# Fitting a nanobody to a helix and strand with mixed chemistry

This binding site asks one small surface to solve two problems. Part of it is a helix whose exposed face mixes acidic and basic side chains with a greasy aromatic ring. Beside it runs a strand offering polar groups and backbone hydrogen-bonding positions. A binder must bury the greasy part without stranding the charges.

The target is the transcription regulator AsnC/Lrp ligand binding domain-containing protein from Candidatus Bathyarchaeota. The binder is a nanobody, which reaches its target through three loops, CDR1 to CDR3. Every structure and binding effect below is computed, not measured; plausible as they are, they remain predictions.

Target sequence: MEQALILGKISHRVPKDIINKFRKIRGVSEANLIFGPYDFYATIQTETKERMGDIAFQIRSIEGVLDSLTCYVVSFSDIRPEATGSGIE

Starting nanobody sequence: DVQLVESGGGLVQAGGSLGLSCAASGTILSKYPTGWYRQAPGKQREMVATSFSDGTTKYADSAKGRFTISRDNAKNTVYLQMNSLKPEDTAVYYCNYFVAPPGERDKSYWGQGTQVTVSS

Folding the sequences together gives this model.
Amino acid sequence: MEQALILGKISHRVPKDIINKFRKIRGVSEANLIFGPYDFYATIQTETKERMGDIAFQIRSIEGVLDSLTCYVVSFSDIRPEATGSGIE
Amino acid sequence: DVQLVESGGGLVQAGGSLGLSCAASGTILSKYPTGWYRQAPGKQREMVATSFSDGTTKYADSAKGRFTISRDNAKNTVYLQMNSLKPEDTAVYYCNYFVAPPGERDKSYWGQGTQVTVSS
């Protein structure tokens, strides 16, 4: 099971129910507005990393979403910088 | 070293058909949401059709029933079959794919586009 956190920005003109649109996407387990440098978060659970990209695309494609980034859930052993030629991926 | 090369654009009469293709190198399109957008002069670029990594598809309302997206994974190519074309379909059509890289902003990569012109 692959897991990620998506953080994003929304336009001030979005529909008040934009969070419900996020929650309707298959693979989104939780989504809420937040106060801070980002305007919303969504948590993602899916079977493959490829499906993670599909879900991130669907969130990014909702009208009013201005930007997003995807933070993948890893174990400590996955973030061993000296073990990879290209760093953390 | 990623390249997306669109082809198949041209001039076609209203009611006609046109097939677009997008061949990729330096990436594997089947791993990513991949699709077609279009931009008419003076308008914003809009989604036309998307093929997801699991093979499901999504279409803009203006394209439903007339356009079909498909893939050939062996050729690393995505297609857009456009039928019943209307003058409103006149635009530059762009192939793209979407990446959610770890620790970076999510982003799309684009081809250079192919012109489709539908005469009345």

Numbering simply counts along each chain as shown. On the target, the helix supplies E50, R51, G53, D54, A56, F57, Q58 and R60, and the strand supplies D67, S68, L69, T70 and Y72. In the starting model, binder P33, T50, F52 and F98 surround target F57. Binder D54 pairs with target R51, and binder R105 with target D67. Binder D106 hydrogen-bonds to target S68 and T70.

## 1. S53V/F98Y

Note on S53V/F98Y, in CDR2 and CDR3: predicted binding stays put. S53 hydrogen-bonds to the backbone of target E50 and to target D54. V53 loses those side-chain bonds but keeps its backbone hydrogen bond to target D54 and rests against E50 and D54. Y98 covers A56, F57 and R60 just as F98 does. Perhaps valine's contacts offset the lost polar ones. The best design so far remains the start.

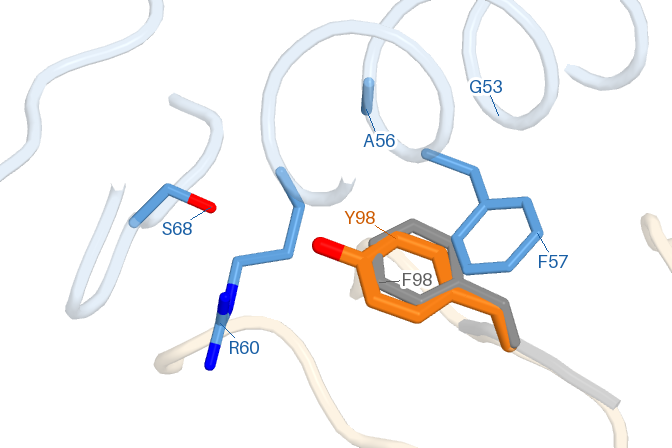
Close-up of F98Y near target A56, F57 and R60, with the old side chain in gray, the new one in orange and the target's residues in blue. Throughout, dashed lines are the polar contacts of just the one model drawn; the discussion ignores those that don't recur across predictions.

## 2. I28N/S108Y

Applied to the best design so far, I28N/S108Y is predicted to favor binding. Position 28, in CDR1, has no steady target contact before or after. In CDR3, S108 also touches nothing steadily, whereas Y108 lies against target F57 and R60. A likely reason is that the aromatic ring covers greasy surface that serine leaves open, though the pair was tested together. Both substitutions are carried forward.

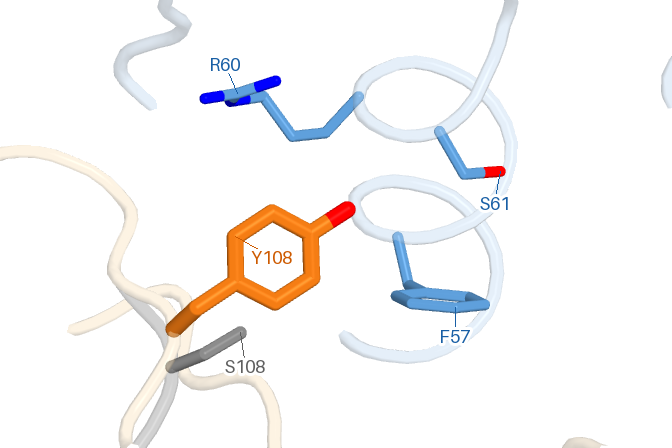
Close-up of S108Y beside target F57 and R60.

## 3. S53T/Y108F

Judged against the best design so far, the S53T/Y108F mutant's predicted hold on the target is neither firmer nor looser. T53 keeps both the side-chain and backbone hydrogen bonds to target D54, and adds contact with that residue. F108 still covers F57 and R60. The ring appears to matter more here than tyrosine's hydroxyl, which makes no recorded hydrogen bond. Neither substitution is kept, so S53 and Y108 remain.

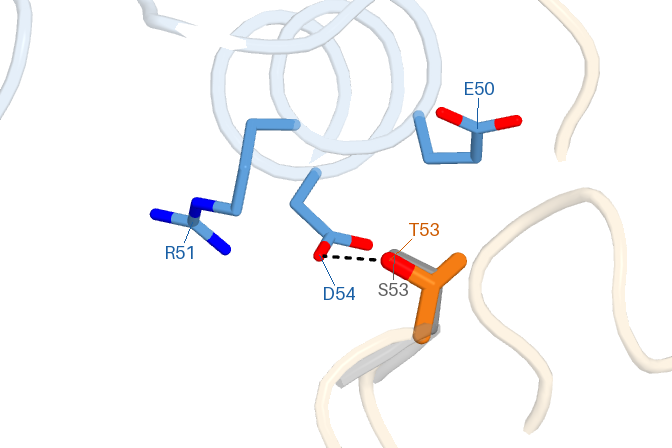
Close-up of S53T near target E50 and D54.

## 4. F52W/F98P

Consider F52W/F98P, in CDR2 and CDR3. Relative to the best design so far, the binder's predicted affinity for the target is greatly lowered. F52 normally touches target D54, F57 and Q58, while F98 covers A56, F57 and R60. For this mutant the model gives no reliable placement, so the new contacts cannot be read. Proline does remove an aromatic ring from the greasy patch, but blame cannot be divided between the two. F52 and F98 stay.

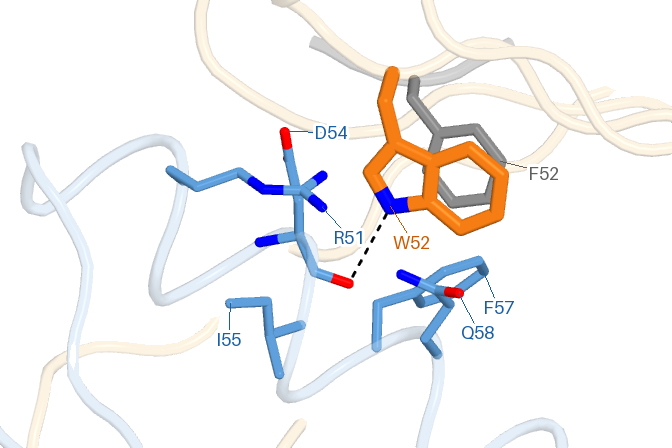
Close-up of F52W near target D54, F57 and Q58.

## 5. R105P/Y108S

All told, the R105P/Y108S mutant is predicted to bind the target much more weakly. R105, in CDR3, forms a salt bridge with target D67; P105 only grazes S68 and L69. S108 loses the contact that Y108 makes with F57 and R60. Proline has no charge to answer an aspartate, and serine has no ring to cover a phenylalanine, so both losses may contribute. The best design so far is unchanged.

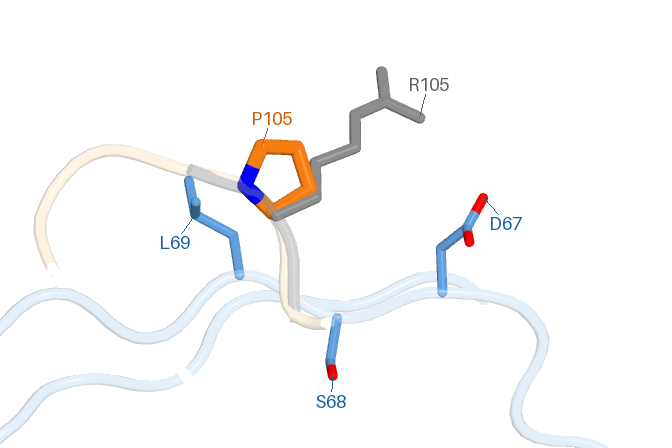
Close-up of R105P near target D67, S68 and L69.

## 6. S53T/V99T

In the S53T/V99T mutant, the binder's predicted hold on the target is stronger. T53 retains the hydrogen bonds to target D54 and now touches E50 and D54 as well. Position 99, in CDR3, has no steady target contact with either residue. Threonine's extra methyl group may help fill space beside the helix, but S53T was neutral alongside Y108F, so its own share is uncertain. Both substitutions join the best design so far.

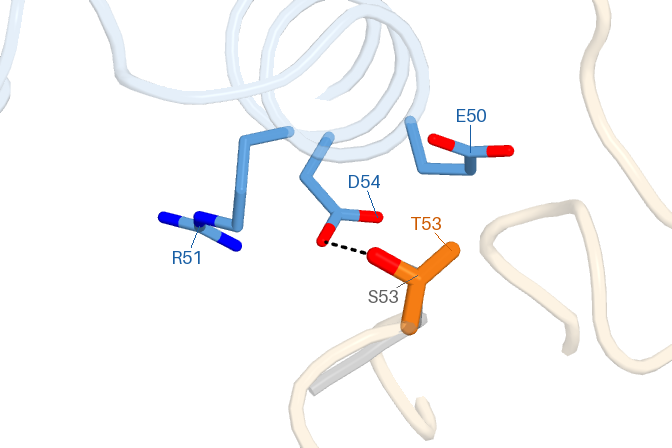
Close-up of S53T near target E50 and D54.

## 7. D54E/A100T

Note on D54E/A100T: predicted binding stays put. In CDR2, E54 preserves the salt bridge to target R51, and also the unfavorable closeness to the like-charged target D54. In CDR3, T100 keeps the backbone hydrogen bond to target Y72 and gains a side-chain one, while binder P102 loses its contact with Y72. That gain and loss may roughly cancel. D54 and A100 are retained.

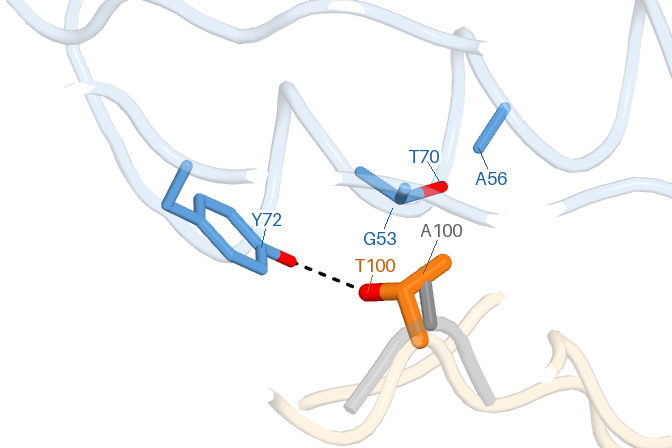
Close-up of A100T near target T70 and Y72.

## 8. F98Y/A100V

Applied to the best design so far, F98Y/A100V is predicted to disfavor binding. Y98 holds the contacts with A56, F57 and R60 and adds a hydrogen bond to target S68. V100 keeps the backbone hydrogen bond to Y72 and touches G53 as well as T70. Nothing is visibly lost, so the contacts do not explain the drop. Neither substitution is kept.

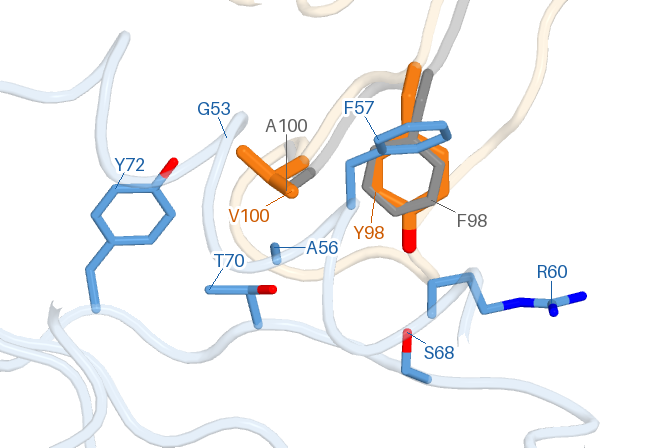
Close-up of F98Y and A100V near target G53, F57, S68 and T70.

## 9. F52L/T56S/P101A

Judged against the best design so far, the F52L/T56S/P101A mutant's predicted hold on the target is firmer. In CDR2, L52 reaches the same residues as F52: target D54, F57 and Q58. Position 56 makes no steady target contact, and in CDR3 P101 and A101 are both marginal. Elsewhere, binder K58 gains contact with target Q58. Leucine is evidently greasy enough to serve against F57, but which substitution brings the gain is unresolved. All three are carried forward.

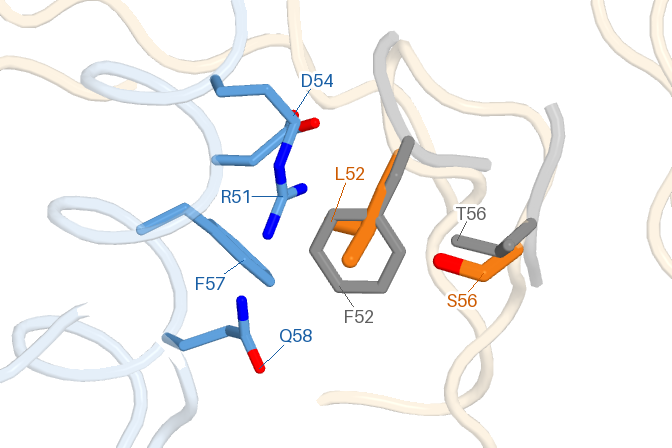
Close-up of F52L and T56S near target D54, F57 and Q58.

## 10. L52I/A100L/D106H

Consider L52I/A100L/D106H. Relative to the best design so far, the binder's predicted affinity for the target is greatly lowered. I52 loses contact with target Q58. L100 touches M52, G53, A56 and T70, but gives up the backbone hydrogen bond to Y72. H106 keeps the hydrogen bonds to S68 and T70 that D106 makes. Leucine's bulk may push the loop away from Y72, though the trial does not isolate it. L52, A100 and D106 stay.

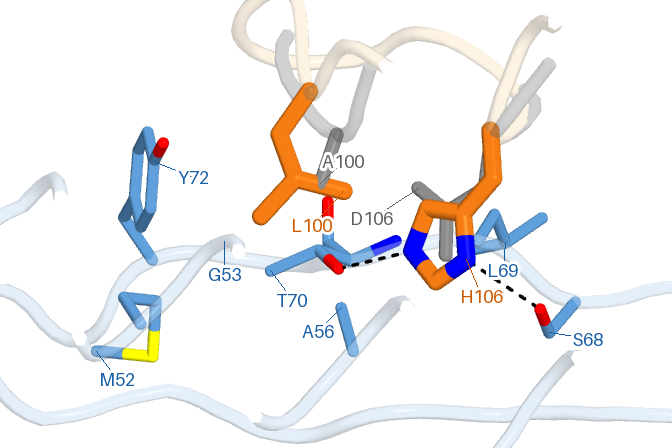
Close-up of A100L and D106H near target G53, A56, S68 and T70.

## 11. P33L/T50Y

All told, the P33L/T50Y mutant is predicted to bind the target much more weakly. In CDR1, P33 touches target G53, D54 and F57; L33 keeps only F57. In CDR2, Y50 still meets F57, as T50 does, but binder L52 loses that residue and Y108 loses R60. The larger side chains may crowd their neighbors around F57. P33 and T50 remain in the best design so far.

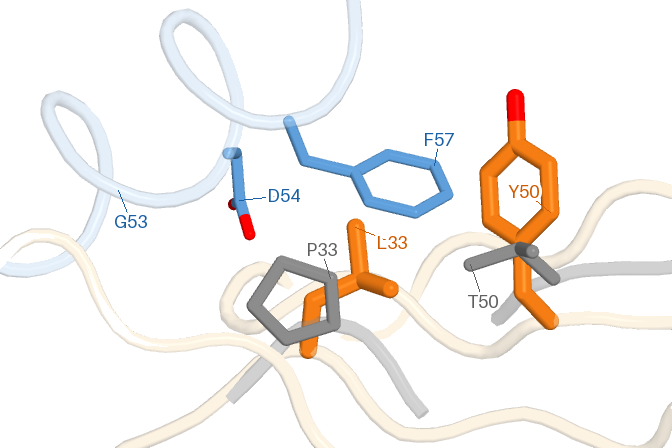
Close-up of P33L and T50Y near target G53, D54 and F57.

## 12. F98Y/P102N

In the F98Y/P102N mutant, the binder's predicted hold on the target is weaker. Y98 again keeps its contacts with A56, F57 and R60 and adds a hydrogen bond to S68. N102 still touches target Y72, as P102 does, and hydrogen-bonds to its backbone. With contacts gained and none recorded as lost, the picture does not account for the result. F98 and P102 are retained.

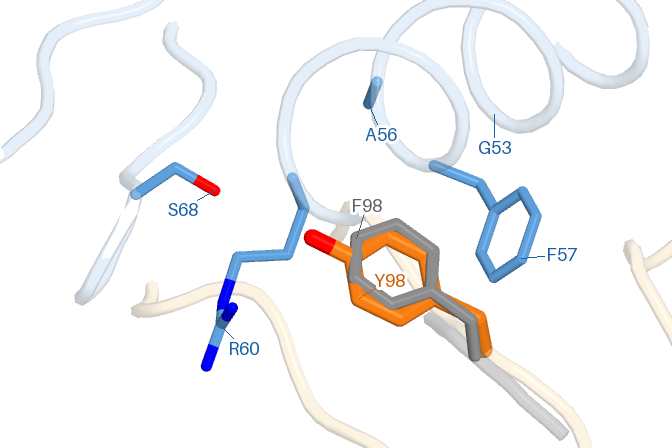
Close-up of F98Y near target A56, F57, R60 and S68.

## 13. P102L/D106Y/Y108I

Note on P102L/D106Y/Y108I, all in CDR3: predicted binding goes down, and by a large margin. L102 touches target C71 and Y72. Y106 turns to R60, forfeiting D106's hydrogen bonds to S68 and T70, and I108 has no steady contact where Y108 covers F57 and R60. Binder A100 also loses T70 and Y72. Losing the strand's polar partners is a likely cause, but not a proven one. The best design so far stands.

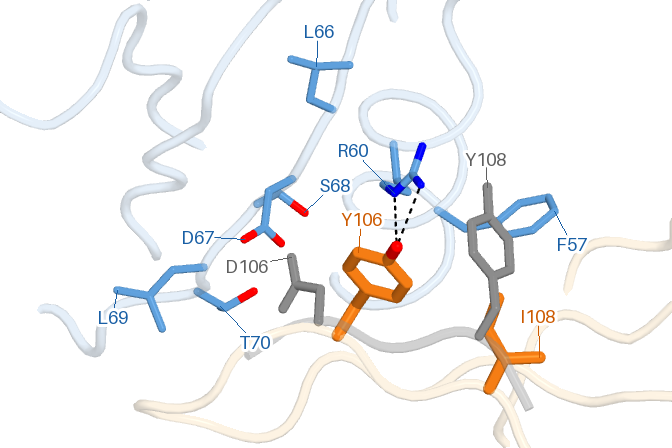
Close-up of D106Y and Y108I near target F57, R60, S68 and T70.

## 14. D106G/Y108F

Applied to the best design so far, D106G/Y108F is predicted to disfavor binding strongly. G106 retains the backbone-to-backbone hydrogen bond with target S68, but has no side chain to bond with S68 or T70. F108 still covers F57 and R60, and Y108F was neutral alongside S53T. Suspicion therefore falls on the missing carboxylate, without settling the matter. D106 and Y108 stay.

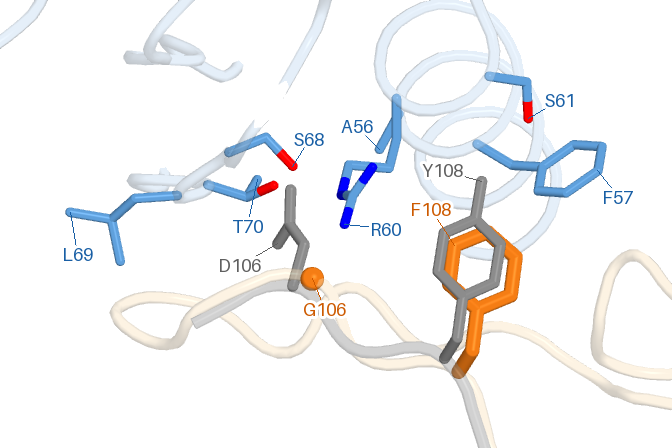
Close-up of D106G and Y108F near target F57, R60, S68 and T70.

## 15. A100R/R105M

Judged against the best design so far, the A100R/R105M mutant's predicted hold on the target is much looser. R100 hydrogen-bonds to Y72 and to the backbone of K49, but A100's backbone bond to Y72 is gone. M105 touches D67, S68 and L69 without R105's salt bridge to D67. Uncharged methionine cannot balance that aspartate, a probable part of the loss. Neither substitution is adopted.

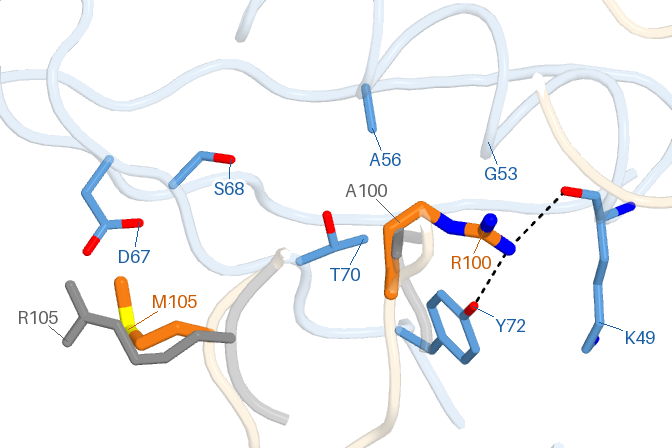
Close-up of A100R and R105M near target K49, D67, T70 and Y72.

## 16. P33R/L52I/P102Y

Consider P33R/L52I/P102Y. Relative to the best design so far, the binder's predicted affinity for the target is sharply lowered. R33 keeps F57 but loses G53 and D54. I52 keeps D54 but loses F57 and Q58, while Y102 still touches Y72. Shrinking contact with greasy F57 may contribute, though no single substitution can be blamed. All three original residues stay.

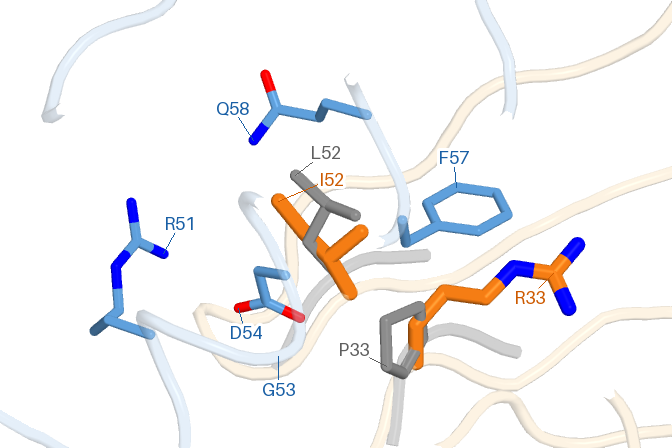
Close-up of P33R and L52I near target G53, D54, F57 and Q58.

## The best design overall

The best design overall is the F52L/T56S/P101A mutant, which also carries I28N, S108Y, S53T and V99T. It is predicted to bind far better than the start.

Final nanobody sequence: DVQLVESGGGLVQAGGSLGLSCAASGTNLSKYPTGWYRQAPGKQREMVATSLTDGSTKYADSAKGRFTISRDNAKNTVYLQMNSLKPEDTAVYYCNYFTAAPGERDKYYWGQGTQVTVSS

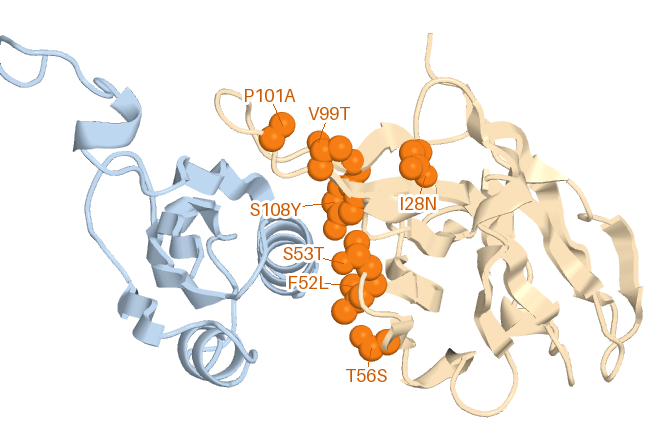
The whole final complex, with the target in pale blue, the binder in pale orange and the side chains that differ from the start as orange spheres.

## What this target wants from a binder

Around target F57, the predictions favor snug, greasy cover. Position 108 wants an aromatic ring: tyrosine accompanies a gain, phenylalanine can stand in, and serine or isoleucine appears only in much weaker mutants. Position 98 favors phenylalanine; tyrosine preserves the contacts but never accompanies a gain. At 52, leucine serves well, while tryptophan and isoleucine appear only in large losses. P33 and T50 are best left alone, given the poor result when both were enlarged and another when P33 became arginine.

Charge should be matched. The predictions favor arginine at 105 facing target D67, and an acid at 54 facing target R51, where aspartate and glutamate look interchangeable. Aspartate at 106 suits the strand's S68 and T70; histidine, tyrosine and glycine there all coincide with large losses. Threonine at 53 keeps the hydrogen bonds to target D54 and is neutral or better.

Near target Y72, small is safer. Alanine at 100 is favored, threonine is tolerated, and valine, leucine and arginine accompany losses. Proline at 102 outlasts asparagine, leucine and tyrosine. Most of these substitutions were tested in company, so these are leanings, not isolated effects. Above all, avoid trading a charge partner or a well-fitted greasy contact for mere bulk: new contacts alone do not ensure a better prediction.